Client: What surface of the target does the binder cover? The target is a Ribosomal_S9 domain-containing protein from Gongylonema pulchrum, possibly just one domain of it.

Target sequence: MKCSKNVLIQIPPVRLIEGTERRMAEAEVNLKATYAKVEVRDKGTGLYTVDGYGLEYFRSLQAREIFMTPLIVTDLLGEVDIIGNITDGPGGASVIPRIIRQGASLCIAALFPEHFDKLRLAGLLTHDPRTRERCKINQKGARAKWICS

Starting minibinder: NSEERRRLLARAERLIRRLARRFGVSEDDMYGFVYRIFERFLEIYGGYELKALRMAVRNAEKILKIMEREQ

Modelled complex:
């Protein structure tokens, strides 16, 4: 394989949580000037937190969609826990869901290597979030497409 | 299988109504959310519409279940 234009995808190591059979992976990620540490634990109950706040931290539907994307594409909603902490930088409503998404995607790839290709094809394992962000602008068109079947 | 497609769309509409209430958003905005889930699966499955629709409905059901636990 000679196609090496891609940035190296740094898959974090998998570790066993002390005293349990649960595995975890932890990724340190950054987007712009914001840094985060994201942990994913298998055998979870769907606990999704950022800096100790649950899903209420993401008030907009768009932010929740961005945050949940890796769980949706891998069918892991309700099966794992995600714990995000913003370690440095200003944060912000647009940056935080994207940085947590990237970190969670790396951790999921570590814990569930069978999902690596799904995450890669969805563009979730790279720094560049450009893959499919612009489709959200035409929400009226989306409804018409389904209703007019 | 146009009949299965119609049944899945009817289920999606019911789920979208319930999800819109739990998220506190309009049904149109929630349609957009679920449709984007469908689009991601359509891309993953190489254009297989029916399979993508099944997965969109499945994920909408799981999201609703999670929201019910939180509230």
């Amino acid at each position: 394989m000679k196609c090496s234009k891609n940035v190296l995808i740094q898959i974090p190591p998998v570790r066993l949580i002390e005293g349990t059979e649960r595995r975890m992976a932890e990724a340190e990620v950054n987007l712009k000037a914001t840094y985060a540490k994201v942990e994913v634990r298998d055998k979870g109950t769907g606990l999704y937190t950022v800096d100790g706040y649950g899903l209420e931290y993401f008030r907009s539907l768009q932010a929740r969609e961005i945050f949940m994307t890796p769980l949706i594409v891998t069918d892991l909603l309700g099966e794992v826990d995600i714990i995000g902490n913003i370690t440095d930088g200003p944060g912000g409503a647009s940056v935080i869901p994207r940085i947590i998404r990237q970190g969670a995607s790396l951790c999921i790839a570590a814990l569930f290597p069978e999902h690596f290709d799904k995450l890669r094809l969805a563009g979730l394992l790279t720094h560049d979030p450009r893959t499919r962000e612009r489709c959200k602008i035409n929400q009226k068109g989306a409804r018409a497409k389904w209703i007019c079947s | 299988n146009s009949e299965e497609r119609r049944r899945l769309l009817a289920r999606a509409e019911r789920l979208i109504r319930r999800l819109a209430r739990r998220f506190g958003v309009s049904e149109d905005d929630m349609y957009g959310f679920v449709y984007r889930i469908f689009e991601r699966f359509l891309e993953i499955y190489g254009g297989y519409e029916l399979k993508a629709l099944r997965m969109a409905v499945r994920n909408a059901e799981k999201i609703l279940k999670i929201m019910e636990r939180e509230q």

Consultant: It covers a largely helical, hydrophobic stretch from the target's Leu61 to Leu77, which includes the acidic Glu65 and Asp75, plus a patch around the target's Trp146. The binder has three helices, and the second and third supply most contacts. All structures and binding changes here come from a computational model, not from measurement. Each trial edits the best binder so far, the reference.

Client: The first trial is E43I, in helix 2, where the glutamate only grazes the target's Arg132. Where does it land relative to the starting design?

Consultant: Above it in the predictions, so it becomes the reference. Ile43 lightly touches the target's Leu121. Nearby, the binder's Ile44 picks up the target's Lys118, and its Arg40 hydrogen-bonds to the backbone of the target's Ala122, though its Arg5 stops packing against the target's Ser149. A nonpolar side chain may help this end of the helix settle.

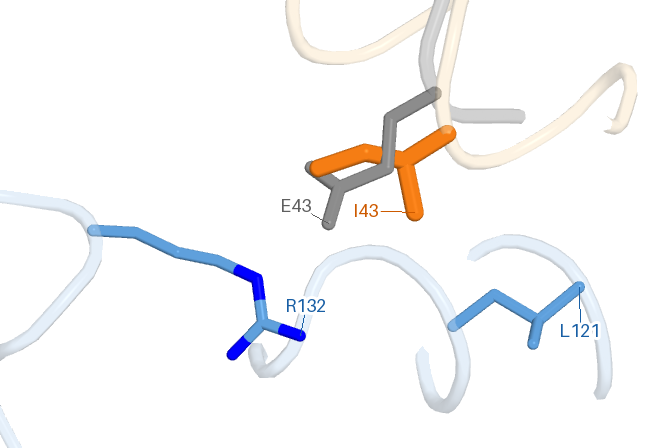
E43I beside the target's Leu121 and Arg132, with the old side chain gray, the new one orange and target residues blue. In every panel, a dashed line is a polar contact in that particular model; a bond that most other predictions lack is treated as absent in the text.

Client: In helix 3, Arg58 lies against the target's Asp75 and forms a salt bridge with it. Could R58M weaken the interaction?

Consultant: Yes, the predicted weakening is large. Methionine hardly reaches Asp75 and has no charge to pair with it. The binder's Lys62 also loses its hydrogen bonds to the backbone of the target's Asp75 and Leu77, so the arginine probably steadies a wider polar network.

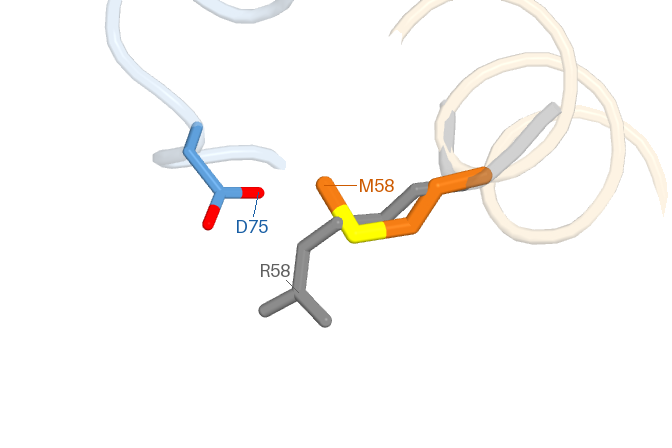
R58M with the target's Asp75.

Client: Arg40, in helix 2, rests on the target's Thr69 and Val73 and bonds to its Ala122 backbone, but sits near its like-charged Arg101. Would R40W tighten or loosen the grip?

Consultant: Neither, the model suggests, so the reference stays. Tryptophan keeps Thr69 and Val73, adds the target's Glu65 and Ile72, and removes the charge conflict. Losing the Ala122 hydrogen bond may offset those gains.

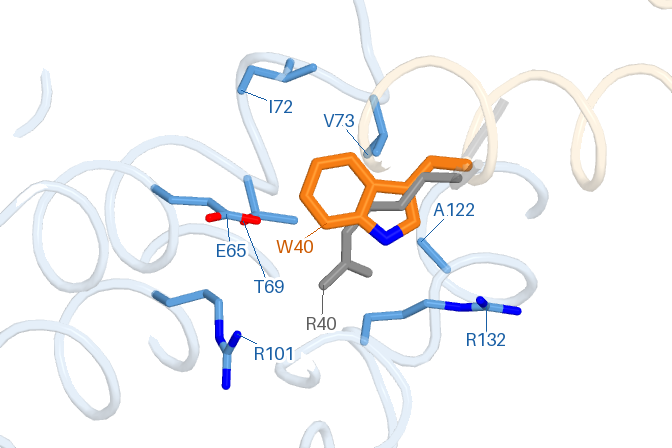
R40W among the target's Glu65, Thr69, Ile72, Val73, Arg101 and Ala122.

Client: Ile66, in helix 3, sits against the target's Leu77. True or false: I66Y changes binding very little.

Consultant: False; predicted binding deteriorates. Tyrosine reaches the target's Gly46, Tyr48 and Leu55, and hydrogen-bonds to the Gly46 backbone, but leaves Leu77. The close aliphatic fit apparently matters more than the ring's new contacts.

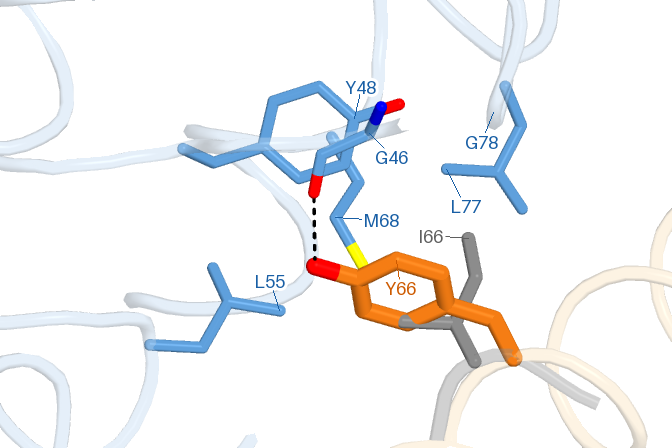
I66Y with the target's Gly46, Tyr48, Leu55 and Leu77.

Client: Ile44, in helix 2, touches the target's Val73 and Lys118. Where does I44V land relative to the reference?

Consultant: Below it, as modelled. Valine, one carbon shorter, keeps Lys118 but loses Val73, which likely explains the drop. Elsewhere the binder's Val25 comes off the target's Leu61, while its Asp28 gains a salt bridge to the target's Arg143.

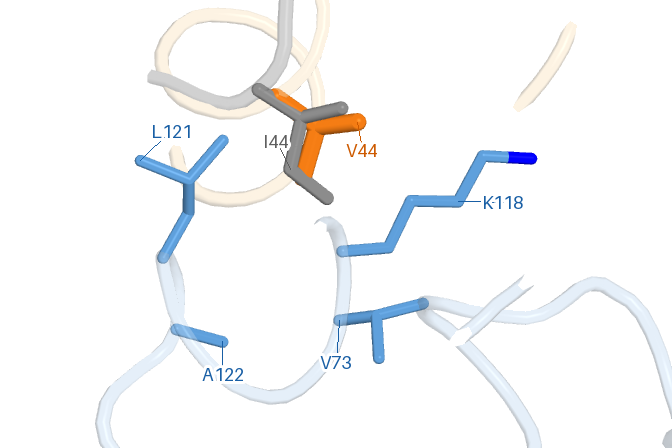
I44V with the target's Val73, Lys118, Leu121 and Ala122.

Client: Arg36, also in helix 2, leans on the target's Glu65. Could R36A weaken the interaction?

Consultant: Yes, it is predicted to weaken it greatly. Alanine loses Glu65 and only brushes the target's Cys135 and Lys136. A methyl group offers neither the reach nor the positive charge that this acidic spot seems to favor.

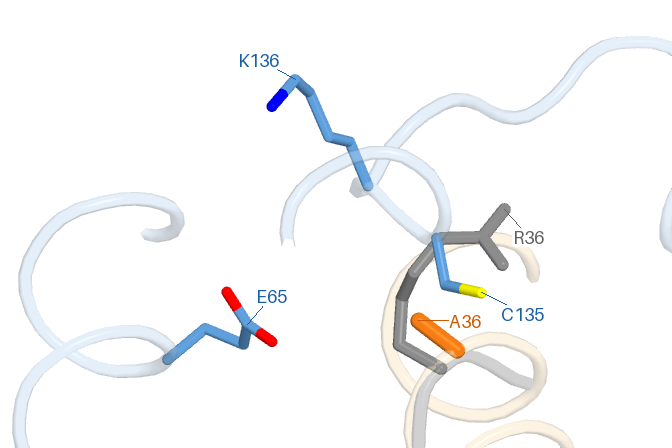
R36A with the target's Glu65, Cys135 and Lys136.

Client: Next come L9I and E70S together. Leu9, in helix 1, contacts the target's Trp146, and Glu70, in helix 3, skims its Leu55. Would they tighten or loosen the grip?

Consultant: Loosen it, by the computation. Ile9 still meets Trp146, Ser70 has no lasting contact, and the binder's Tyr35 slips off the target's Ala142. Both new residues favor helices less than the old ones, which may contribute, but neither edit can be singled out.

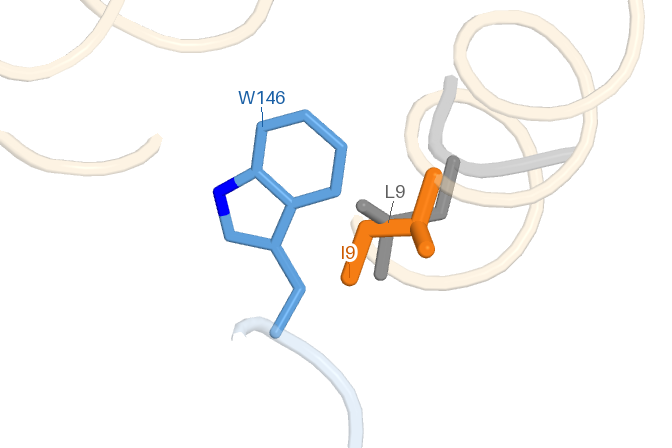
L9I beside the target's Trp146.

Client: Now Y31W with G32I, in helix 2. Tyr31 lies on the target's Arg143 and Trp146, and Gly32 just reaches its Ala142. True or false: the pair changes binding very little.

Consultant: False; binding is expected to deteriorate. Trp31 holds Trp146 but gives up Arg143, and Ile32 finds no steady partner. The added bulk may fit this patch poorly, though either edit could be responsible.

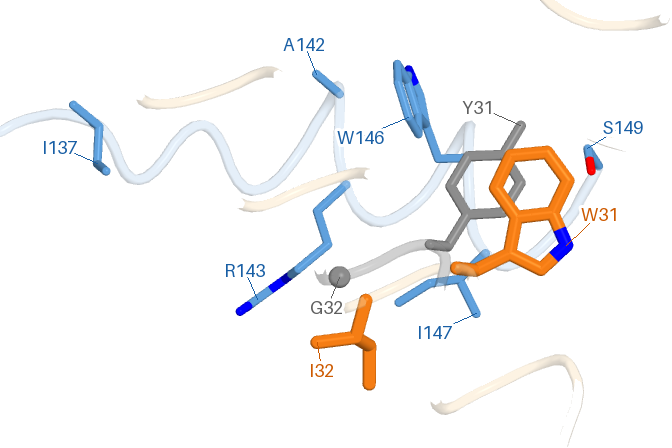
Y31W and G32I with the target's Ala142, Arg143 and Trp146.

Client: Back to Arg40, which touches the target's Thr69, Val73 and Ala122 near its Arg101. Where does R40Y land?

Consultant: Above the reference in the predictions, and it takes over. Tyrosine packs against Thr69, Val73 and Ala122 with no charge to repel Arg101. Tryptophan also removes the charge yet only ties, so the advantage probably involves a ring that keeps contact with Ala122.

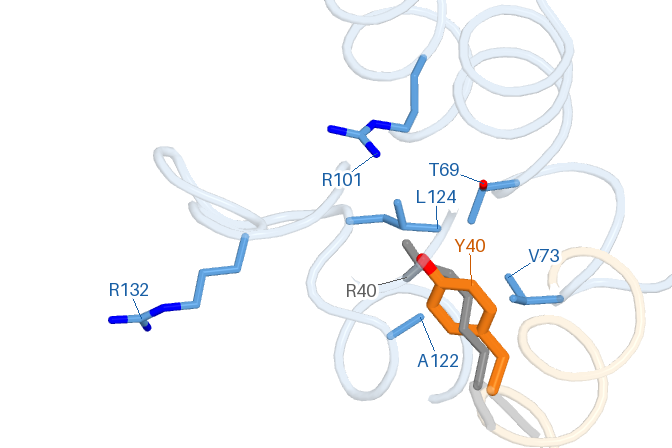
R40Y among the target's Thr69, Val73, Arg101 and Ala122.

Client: Phe38, in helix 2, meets the target's Trp146, and Asn59, in helix 3, meets its Ile72 and Leu77. Could F38Y with N59Q weaken the interaction?

Consultant: Unlikely; the model expects them to strengthen it, and both are carried forward. Tyr38 stays on Trp146. The longer Gln59 keeps Ile72 and trades Leu77 for a hydrogen bond to the target's Asp75. The binder's Ala12 and Arg36 lose contact with the target's Trp146 and Lys136, respectively. The new bond is a plausible cause, but neither edit is tested alone.

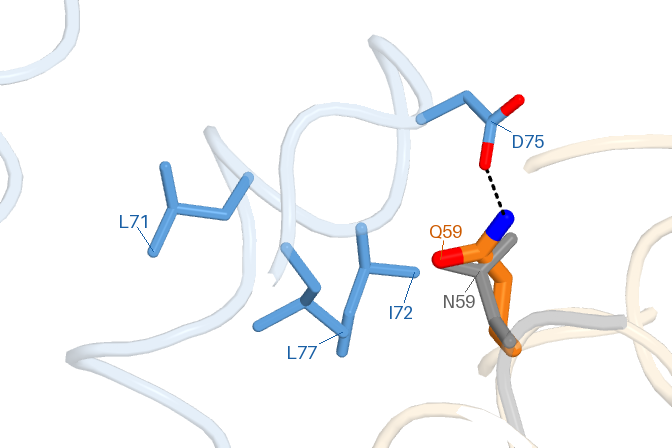
N59Q with the target's Ile72, Asp75 and Leu77.

Client: Glu39, in helix 2, has no stable contact with the target. Would E39M tighten or loosen the grip?

Consultant: Neither, going by the prediction, so it is set aside. Methionine reaches the target's Cys135, while the binder's Phe33 and Tyr35 add the target's Ile72 and Ile137, respectively. The contacts don't explain why that brings no gain.

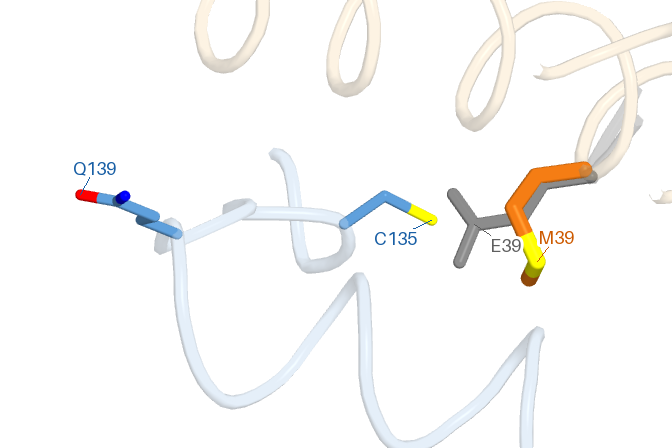
E39M near the target's Cys135 and Gln139.

Client: Leu9 touches the target's Trp146, and Tyr35, in helix 2, covers its Ala142, Lys145 and Trp146. True or false: L9N with Y35R changes binding very little.

Consultant: True, as computed, and the reference stands. Both positions shift to the target's Ile147, with Asn9 hydrogen-bonding to its backbone and Arg35 lying against it. These contacts may make up for those lost.

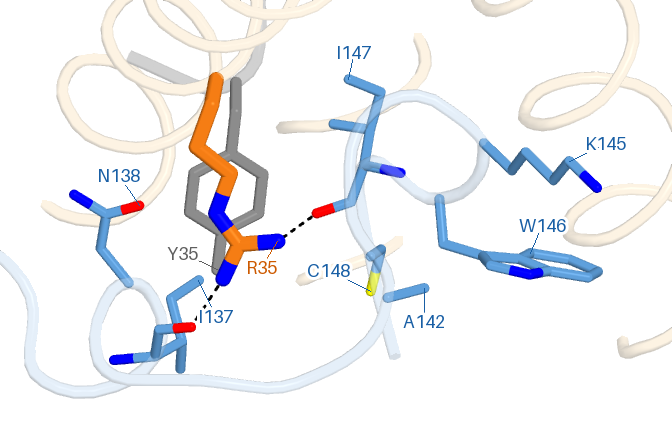
Y35R with the target's Ala142, Lys145, Trp146 and Ile147.

Client: S2E, at the start of helix 1, is paired with E39M. Neither old residue holds on to the target. Where does this variant land?

Consultant: On par in the model, so neither edit is kept. Glu2 stays clear of the target, Met39 now touches the target's Ile137, and the binder's Phe33 again adds the target's Ile72. The methionine's changing partner suggests it has no well-defined pocket.

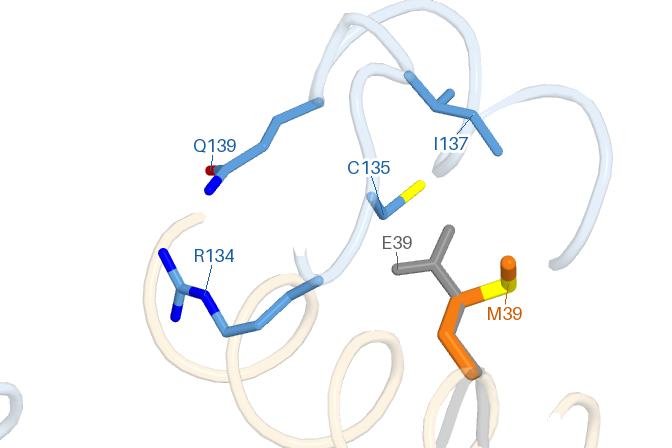
E39M near the target's Cys135 and Ile137.

Client: Could L9N alone, replacing the leucine that rests on the target's Trp146, weaken the interaction?

Consultant: Unlikely; predicted binding stays similar, and the reference is unchanged. Asparagine only skims the target's Trp146 and Ile147, and the binder's Arg69 loses its hydrogen bonds to the backbone of the target's Thr45 and Gly46. Leu9's contact seems dispensable, perhaps because other binder residues also cover Trp146.

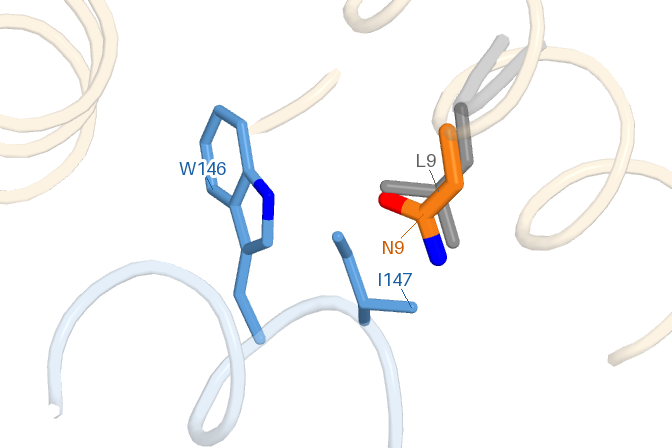
L9N beside the target's Trp146 and Ile147.

Client: Back at Ile66, against the target's Leu77, would I66L tighten or loosen the grip?

Consultant: Neither is expected, so isoleucine stays. Leucine preserves the Leu77 contact that tyrosine abandons. The site seems to accept either branching pattern in an aliphatic side chain of this size.

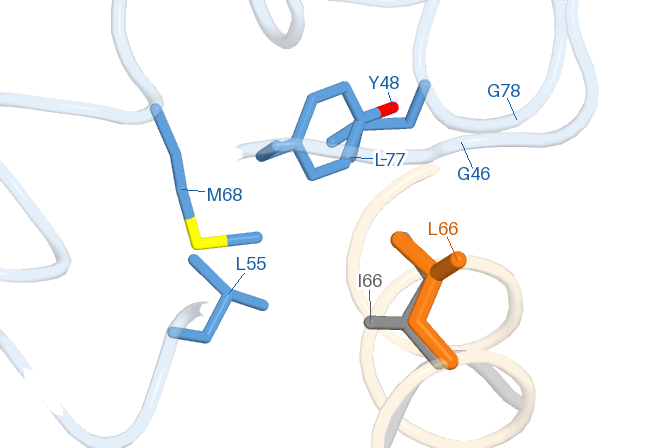
I66L with the target's Leu55, Met68 and Leu77.

Client: Now S2E with Y35H. Ser2 has no steady partner, while Tyr35 spans the target's Ala142, Lys145 and Trp146. True or false: binding changes very little.

Consultant: True in the predictions, and the reference holds. Glu2 again makes no lasting contact, the smaller His35 keeps only Trp146, and the binder's Phe33 gains the target's Ile72. Tyrosine's wider coverage appears not to be essential.

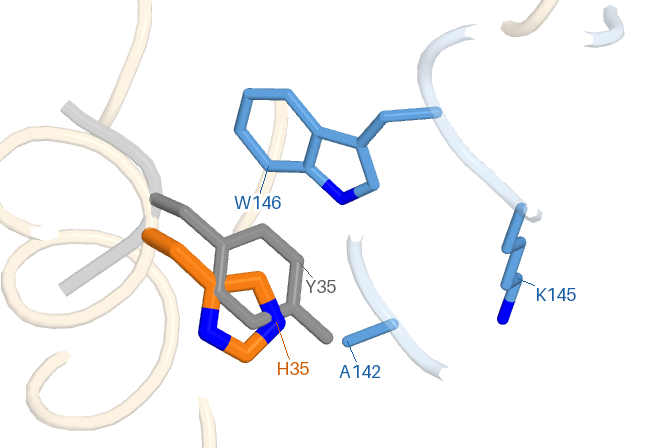
Y35H with the target's Ala142, Lys145 and Trp146.

Client: Glu13, in helix 1, is in faint contact with the target's Arg143. Where does E13K land?

Consultant: On par, as modelled, so it isn't adopted. Lysine grazes the target's Ser149 instead, and the binder's Tyr31 loses the target's Arg143. Position 13 is probably too peripheral for its charge to matter much.

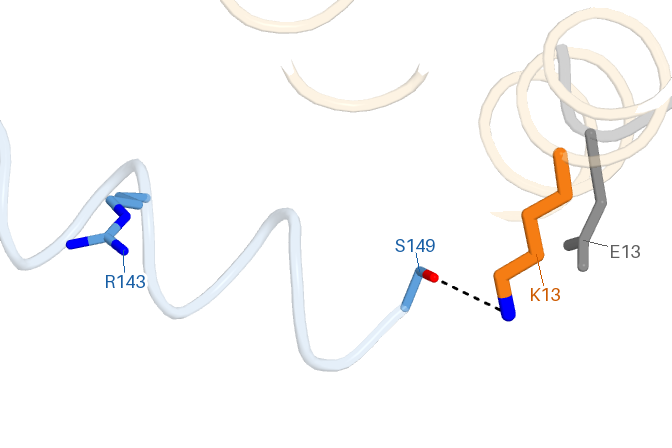
E13K with the target's Arg143 and Ser149.

Client: Which design comes out best overall?

Consultant: The one carrying F38Y, R40Y, E43I and N59Q. Its predicted binding is far better than the start's, and its modelled interface is confident.

Final sequence: NSEERRRLLARAERLIRRLARRFGVSEDDMYGFVYRIYEYFLIIYGGYELKALRMAVRQAEKILKIMEREQ

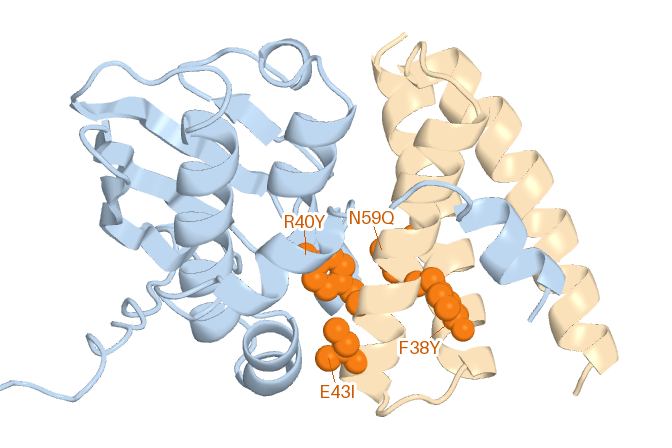
The whole final complex, with the target pale blue, the binder pale orange and the side chains that differ from the start as orange spheres.

Client: So what does this target want from a binder?

Consultant: The predictions favor long, positive side chains at binder positions 36 and 58, facing the target's Glu65 and Asp75. Removing either arginine brings the largest computed losses. The binder's Lys62 and Gln59 also bond to Asp75, though glutamine's benefit is seen only together with Tyr38.

On the nonpolar surfaces, they favor a matched size: tyrosine at binder position 40 across the target's Thr69, Val73 and Ala122, isoleucine at 43 by its Leu121, isoleucine at 44 reaching its Val73, and isoleucine or leucine at 66 on its Leu77. The binder's Tyr31, Val34 and Tyr38 help cover the target's Trp146, while binder positions 2, 13, 35 and 39 look tolerant, and 9 accepts asparagine.

The model argues against shortening the binder's Ile44, putting tyrosine at 66, enlarging 31 and 32 together, or combining L9I with E70S. Extra contacts alone don't ensure a predicted gain, especially when an existing one is given up to make them.